# Editing a nanobody against a bacterial HTH hxlR-type domain-containing protein

Target sequence: MKNNLIQYERCATIEKIQKILGGKWKIEILYYLSLRTWRFGELQRQIGDITQSTLTKQLRELETDGFVSRYIYQEIPPKVEYSLTDLGKSFVPILQQMKQWGKENLPHDDNK

Starting nanobody (VHH): EVQLVESGGGLVQAGGSLRLSCVASGIDLSIEENAWYRQPPGNERDWVATIYDDRTFYADSVKGRFTVSRDNAKNTLYLQMNSLEPEDTATYYCWDEASDIWGQGTLVTVSS

A model of the two together, with the target as the first chain:
Amino acid sequence: MKNNLIQYERCATIEKIQKILGGKWKIEILYYLSLRTWRFGELQRQIGDITQSTLTKQLRELETDGFVSRYIYQEIPPKVEYSLTDLGKSFVPILQQMKQWGKENLPHDDNK
Amino acid sequence: EVQLVESGGGLVQAGGSLRLSCVASGIDLSIEENAWYRQPPGNERDWVATIYDDRTFYADSVKGRFTVSRDNAKNTLYLQMNSLEPEDTATYYCWDEASDIWGQGTLVTVSS
Repeated sequence: MKNNLIQYERCATIEKIQKILGGKWKIEILYYLSLRTWRFGELQRQIGDITQSTLTKQLRELETDGFVSRYIYQEIPPKVEYSLTDLGKSFVPILQQMKQWGKENLPHDDNK
Repeated sequence: EVQLVESGGGLVQAGGSLRLSCVASGIDLSIEENAWYRQPPGNERDWVATIYDDRTFYADSVKGRFTVSRDNAKNTLYLQMNSLEPEDTATYYCWDEASDIWGQGTLVTVSS
């Protein structure tokens, strides 16, 4: 006969990771920021189908969570760019593993 | 259609004040980077002021006299110009970094 399911204690670490990465675009934002620094408009155009308000919100959330920082270059006129923090950079190896796993296990559809 | 439309320019005596407006359509002015530039007659376009988020930056020539601000509810960027001098005579342009769009300009003439 079927046994009663054992309920596991909720994993606080996984819950926190999900809250941090739960935005629709956050993985992709972190990926592009791992390649170089970006101005807001450049990043929005690179992603393509993200709205300005959504990019603003998700960059702010990533900044609040300590993964992304804004940097103001002291030049005339000033220039604002986004980059990964040290915490954000520490996540890059995990992103690379996720990318590799996807290449190996997810469909290779040419309409991508 | 994406547009920035400046208004509020005109003729003013030295020591006077003007408030320029830049109304955006087709895009949302973000709390990201927007700026005012000016082009004096026969000269190159010069940076005047930048706002990003809640931070503001000014060219030395206007610091203390000009204030840049945004009203997100009206999708409008402002430039409050006080203590105007004849050297402030120029066509003033607004710029949105996210879309890389400029307005058509509004002329400010400051007479002695």

The target was a bacterial helix-turn-helix (HTH) protein of the hxlR type. Every structure and outcome here was computed, and none was measured. Residues are numbered sequentially along each chain, without an antibody numbering scheme.

The site combined helical residues of the target (including F40, R45, Q52, T56 and R60), strand residues (R70, I72, V80 and Y82), and loops carrying R39 and I76 to P78. The binder's CDR1 lay mainly against the helices, CDR2 against the strands and P78, and CDR3 near R39 to R45. Each candidate was compared with the reference, the best design up to that point.

## A98->S

With A98->S included, the binder was predicted to track the reference closely. In CDR3, A98 had rested against target F40 and hydrogen-bonded through its backbone to R45. Serine kept these contacts and added a hydrogen bond to target Q52, perhaps no better than one to water. Alanine stayed.

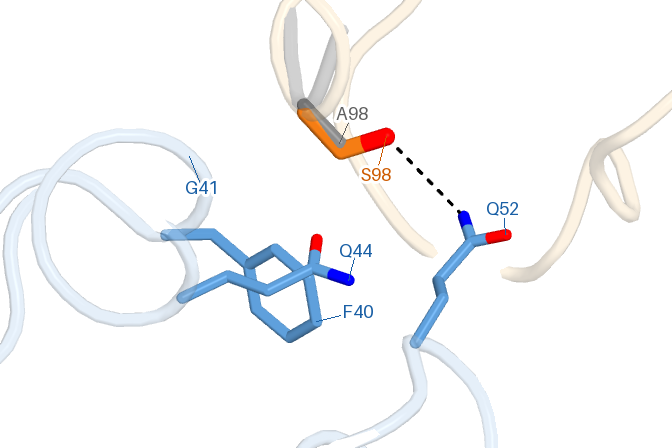
A98->S is shown with target F40, G41, Q44 and Q52, the old side chain in gray, the new in orange and the target in blue. Only one of the repeated predictions is pictured each time, with dashes for its possible hydrogen bonds; the description keeps to bonds found in a majority of the models.

## A98->P

When A98->P was examined, predicted binding was enhanced. Proline retained alanine's contacts and also packed against target Q52. Elsewhere, binder E32 gained a hydrogen bond to target T56, and binder Y52 to target Y82. The ring restricts backbone motion and may have steadied CDR3 in a favorable shape. This candidate became the reference.

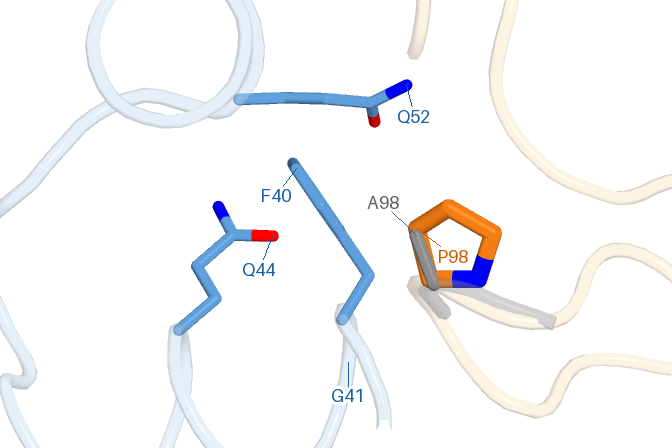
A98->P is shown beside target F40, G41, Q44 and Q52.

## Y52->F/F57->L

For Y52->F/F57->L, the computed verdict was an equivalent binder. In CDR2, F52 lacked tyrosine's hydrogen bonds to target R70 and Y82, and packed against I72 and V80 instead of R70 and V80. L57 kept target P78 but lost I72. The hydroxyl thus seemed dispensable in this combination. Neither edit was retained.

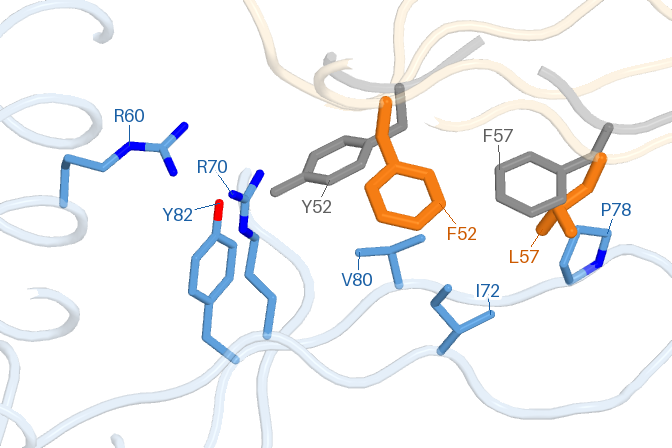
Y52->F/F57->L is shown with target R60, R70, I72, P78, V80 and Y82.

## P98->V

Making the edit P98->V brought a decline in predicted binding. Valine made the same contacts as proline, but binder I31 and E32 both lost hold of target T56. A branched residue without the ring's constraint may have shifted how the nanobody sat. Proline remained.

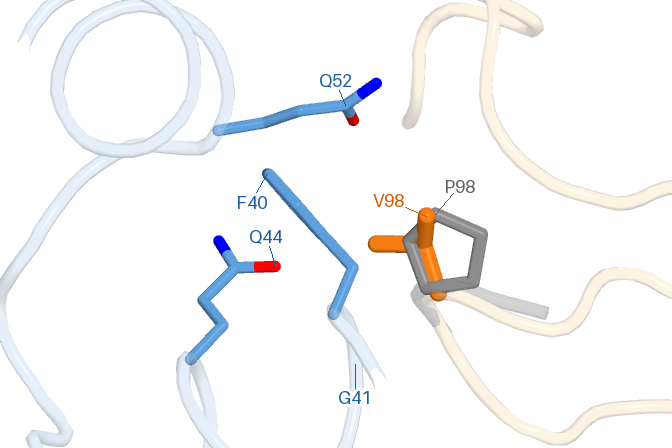
P98->V is shown near target F40, G41, Q44 and Q52.

## D28->S

Carrying D28->S, the binder was expected to perform much like the reference. Aspartate and serine alike only grazed target Q52, suggesting that this CDR1 side chain contributed little. The edit was set aside.

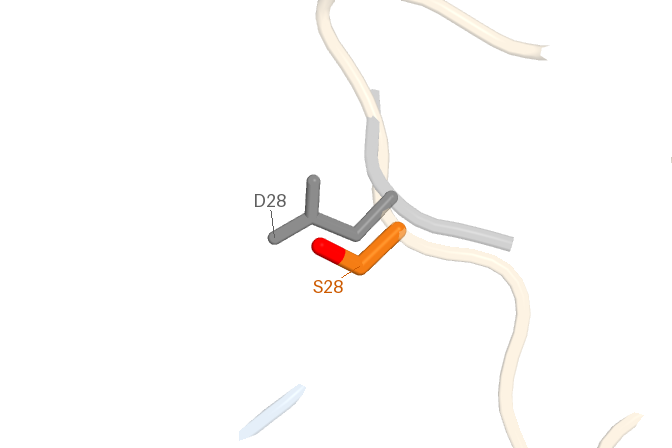
D28->S is shown with no target residue close enough to be drawn.

## D53->T

The next candidate carried D53->T, which diminished predicted binding. D53 in CDR2 had only brushed target R70, and the variant could not be placed reliably on the target. So light a contact did not explain the result, although losing a negative charge near arginines might have mattered. Aspartate was kept.

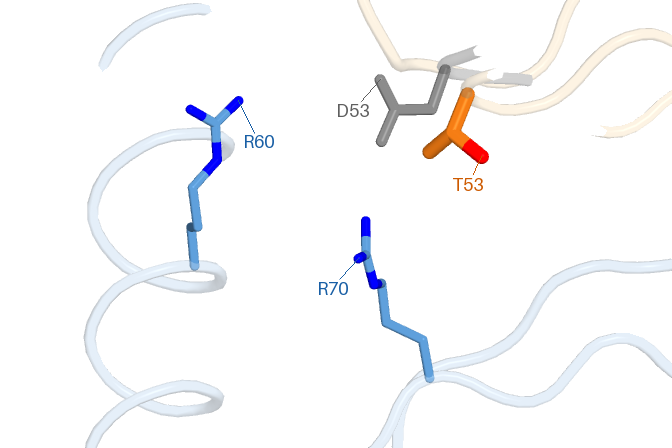
D53->T is shown with target R60 and R70.

## S30->G/E33->K

The verdict on S30->G/E33->K was a severely impaired binder in the prediction. In CDR1, S30 had hydrogen-bonded to target Q52, while E33 had formed a salt bridge with target R39 and lain against V80. The variant had no trustworthy binding geometry. Lysine facing R39 would replace attraction with repulsion, a plausible cause that this pair could not isolate. Both edits were discarded.

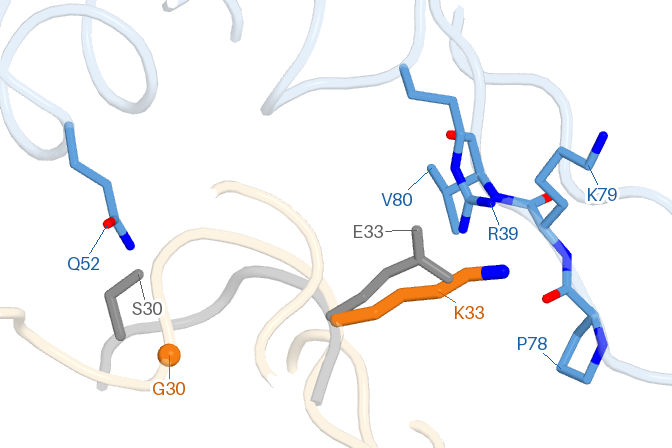
S30->G/E33->K is laid onto the earlier design's pose, with target R39, Q52, P78, K79 and V80.

## I31->N/T50->W

Introducing I31->N/T50->W produced a large improvement in predicted binding. In CDR1, I31 had packed against target T56, whereas asparagine merely skimmed T56 and R60. In CDR2, threonine had reached only target P78, but tryptophan covered I72, P78 and V80. Binder E33 gained contact with target K79 and binder F57 traded I72 for Q74, while binder E32 lost its hydrogen bond to Y82.

A broad indole ring suits such a nonpolar patch, although neither edit was tested alone and the credit belonged to the pair. Both entered the reference.

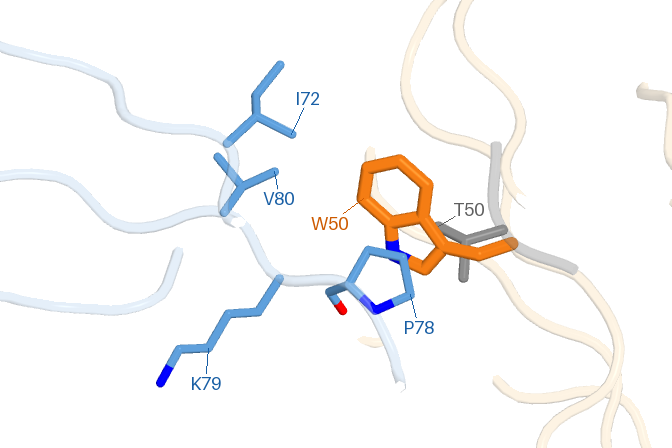
T50->W is shown against target I72, P78, K79 and V80.

## E33->W

With E33->W present, the binder was predicted to fall far short of the reference. Glutamate had paired with target R39, packed against K79 and V80, and hydrogen-bonded to the V80 backbone. Tryptophan left the complex without a dependable pose. Like lysine earlier, it removed the negative charge, suggesting that this basic neighborhood favored an acid. E33 stayed.

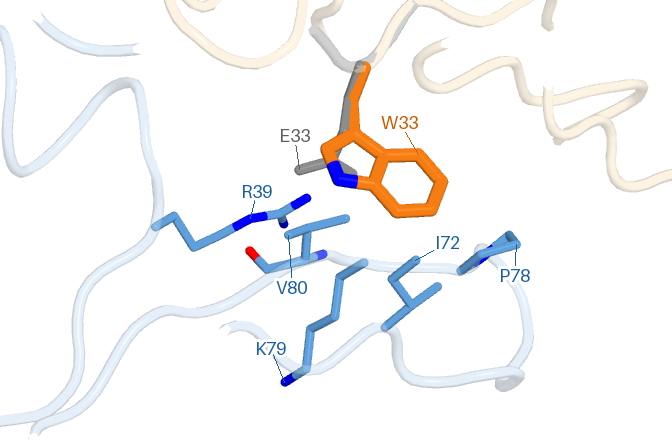
E33->W is laid onto the earlier design's pose, with target R39, I72, P78, K79 and V80.

## S30->A/Y52->G

When S30->A/Y52->G was examined, predicted binding was greatly diminished. Binder S30 had scarcely reached target Q52, but binder Y52 had packed against R70, I72 and V80 and hydrogen-bonded to R70 and Y82. No convincing pose emerged. Removing the ring was the likelier cause, though the edits were not separated. The reference stood.

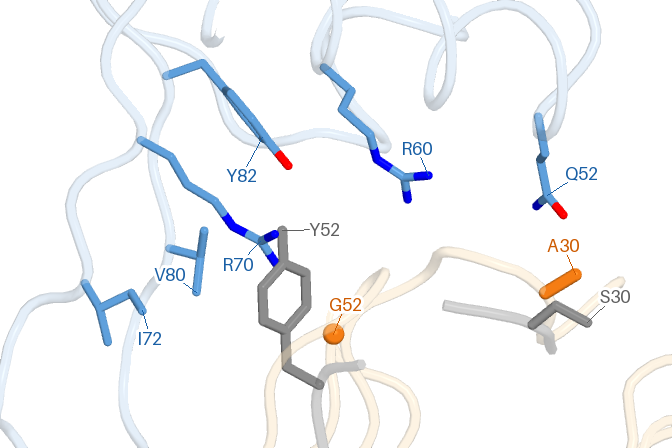
S30->A/Y52->G is shown with target Q52, R60, R70, I72, V80 and Y82.

## E32->I

For E32->I, the computed verdict was an impaired binder. In CDR1, glutamate had lain against target F40 and Q52 and hydrogen-bonded to T56. Isoleucine kept only Q52. Binder P98 also lost Q52, although W50 gained target K79. The position appeared to need reach and a polar tip, so glutamate was retained.

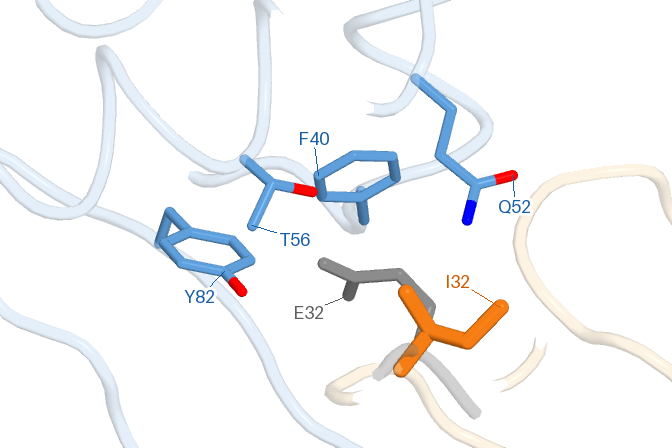
E32->I is shown with target F40, Q52, T56 and Y82.

## S30->G

The edit S30->G, made alone, improved predicted binding. Glycine, like serine, hardly touched target Q52, but neighboring binder L29 gained a backbone hydrogen bond to it. Glycine permits unusual backbone angles and may have let CDR1 settle closer. This pointed to E33->K as the trouble in the earlier pair, although the reference had since changed. G30 was carried forward.

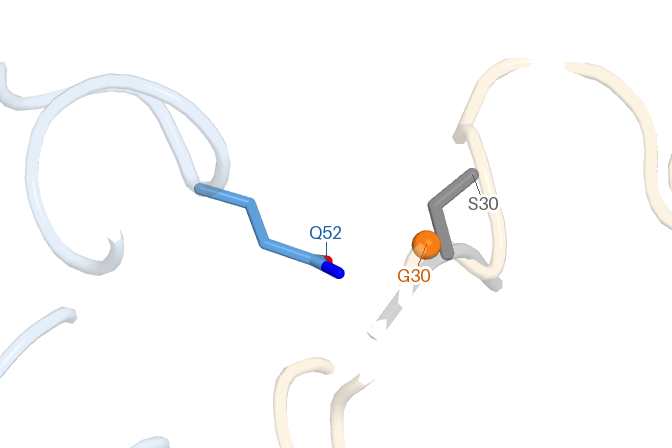
S30->G is shown beside target Q52.

## P98->R

As long as it carried P98->R, the binder was expected to underperform the reference badly. Arginine still packed against target F40 and Q52, but the backbone hydrogen bond to R45 disappeared. Binder L29 lost its bond to Q52, and binder E32 its packing against F40 and Q52. New contacts from binder I27 to Q52 and W50 to P78 and K79 did not compensate. A long, positive side chain probably fitted poorly near target R45, and proline stayed.

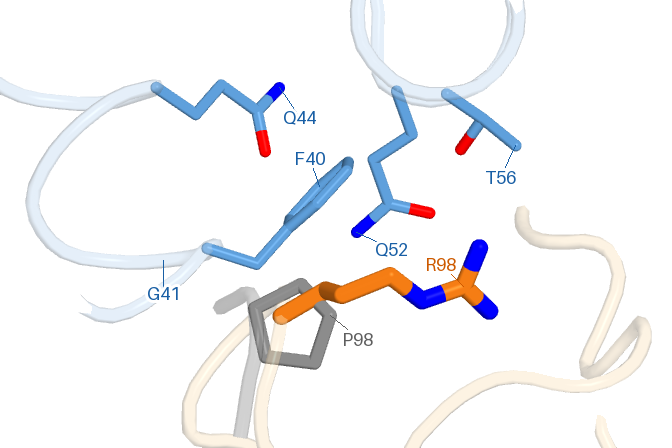
P98->R is shown with target F40, G41, Q44, Q52 and T56.

## Y52->F/D53->Y

Examination of Y52->F/D53->Y showed diminished binding in the model. Binder F52 preserved the packing against target R70, I72 and V80 but lost the hydroxyl's hydrogen bonds. Binder D53 had by now formed a salt bridge with target R60, whereas tyrosine only grazed T56, R60 and R70. Binder W50 gained contact with I72. Since F52 had been tolerated in another combination and D53->T had not, the lost aspartate was the stronger suspect. Neither edit was kept.

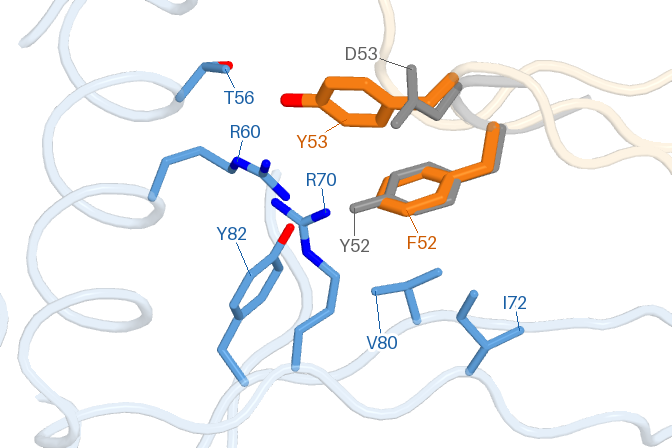
Y52->F/D53->Y is shown with target T56, R60, R70, I72, V80 and Y82.

## F57->G/E97->G

The predicted verdict on F57->G/E97->G was a greatly impaired binder. F57 had rested against target Q74 and P78. In CDR3, E97 had packed and formed a salt bridge with target R39, and hydrogen-bonded to the G41 backbone. Glycines could supply none of these side-chain contacts, and the pose became uncertain. Either loss might have been responsible, and both edits were dropped.

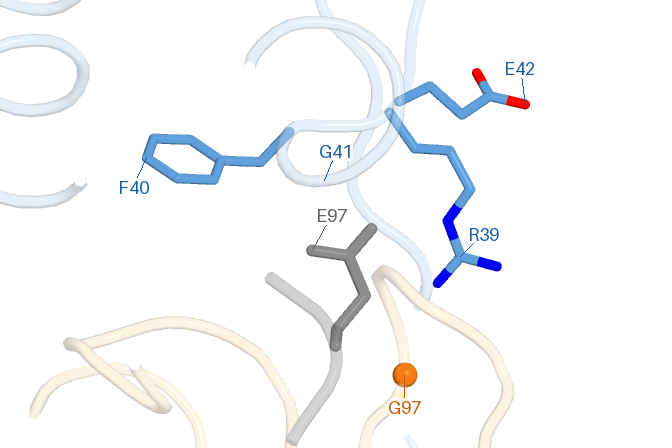
E97->G is shown with target R39, F40, G41 and E42.

## E97->D

Making the edit E97->D led to a steep decline in predicted binding. Aspartate kept the salt bridge with target R39 but lost the packing against it and the hydrogen bond to G41. Binder E32 also lost its packing against Q52, and binder Y52 against R70. Charge alone was apparently insufficient without glutamate's extra methylene. E97 remained.

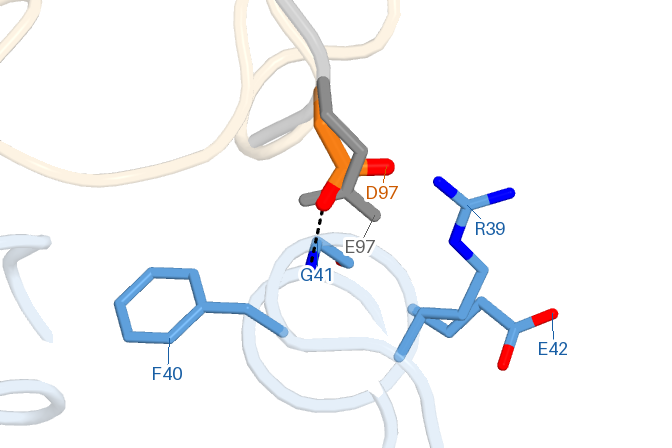
E97->D is shown beside target R39, F40, G41 and E42.

## Y52->L

With Y52->L included, the binder was predicted to trail the reference. Leucine packed against target R70 and I72 but missed V80 and made no hydrogen bonds. Binder E32 exchanged its Q52 packing for a hydrogen bond to target Y82, D53 gained a salt bridge with R70, and E33 lost K79. Together with the phenylalanine and glycine candidates, this suggested that the aromatic ring mattered. Tyrosine stayed.

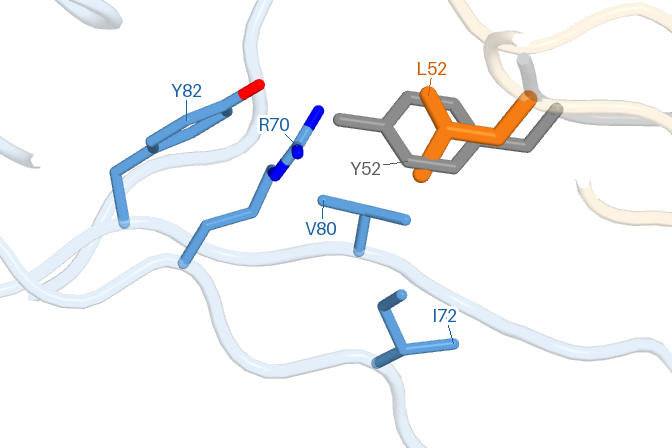
Y52->L is shown with target R70, I72, V80 and Y82.

## E32->G/R55->G

When E32->G/R55->G was examined, predicted binding fell sharply. E32 had engaged target F40, Q52 and T56, and R55 in CDR2 had lain against target I72. Neither glycine held a stable contact. Hydrogen bonds from binder L29 to Q52, Y52 to Y82 and P98 to R45 also vanished, despite new contacts from binder W50 to the P78 backbone and D100 to R45. The decline agreed with E32->I, but the share due to R55 was unresolved. Both edits were rejected.

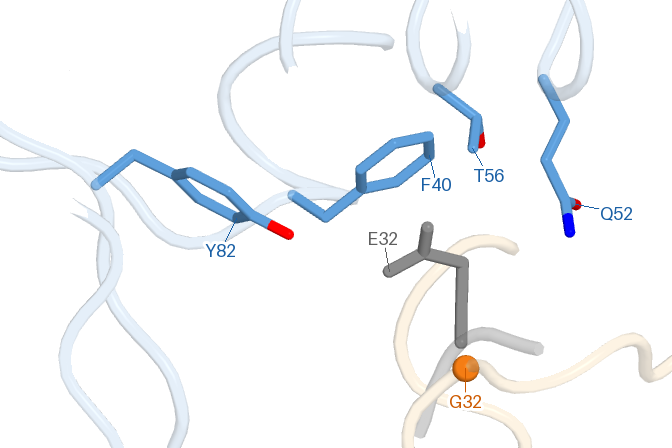
E32->G is shown with target F40, Q52, T56 and Y82.

## The resulting design

The best design carried S30->G/I31->N/T50->W/A98->P. It was predicted to bind far better than the starting nanobody, with a confidently modelled interface.

Final sequence: EVQLVESGGGLVQAGGSLRLSCVASGIDLGNEENAWYRQPPGNERDWVAWIYDDRTFYADSVKGRFTVSRDNAKNTLYLQMNSLEPEDTATYYCWDEPSDIWGQGTLVTVSS

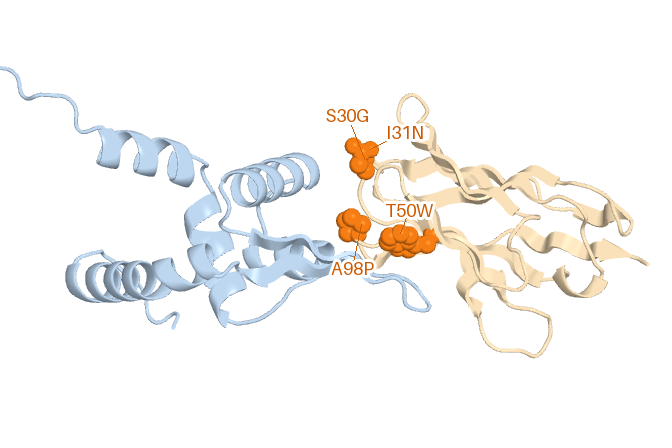
The whole final complex is shown with the target in pale blue, the binder in pale orange and the side chains that differ from the start as orange spheres.

## What this target wants from a binder

The predictions favored acidic residues facing the target's arginines. Binder E33 and E97 both paired with target R39, with E97 needing its full length to reach G41, and binder D53 paired with R60. Binder E32 suited the mixed surface of target F40, Q52 and T56.

Over the target's strands and adjoining loop, the models favored aromatic side chains. Binder W50, gained together with N31, covered P78 and V80, while framework W47 lay against I76 to P78. Binder Y52 spanned R70, I72 and V80, its ring seemingly more important than its hydroxyl. Binder R55 and F57 added packing, though neither was tested alone.

Near target Q52 and R45, backbone shape appeared to count, with glycine preferred at binder position 30 and proline at 98. The predictions argued against replacing the acids at 32, 33, 53 and 97, even with aspartate at 97. They also disfavored removing the ring at 52 and placing valine or arginine at 98.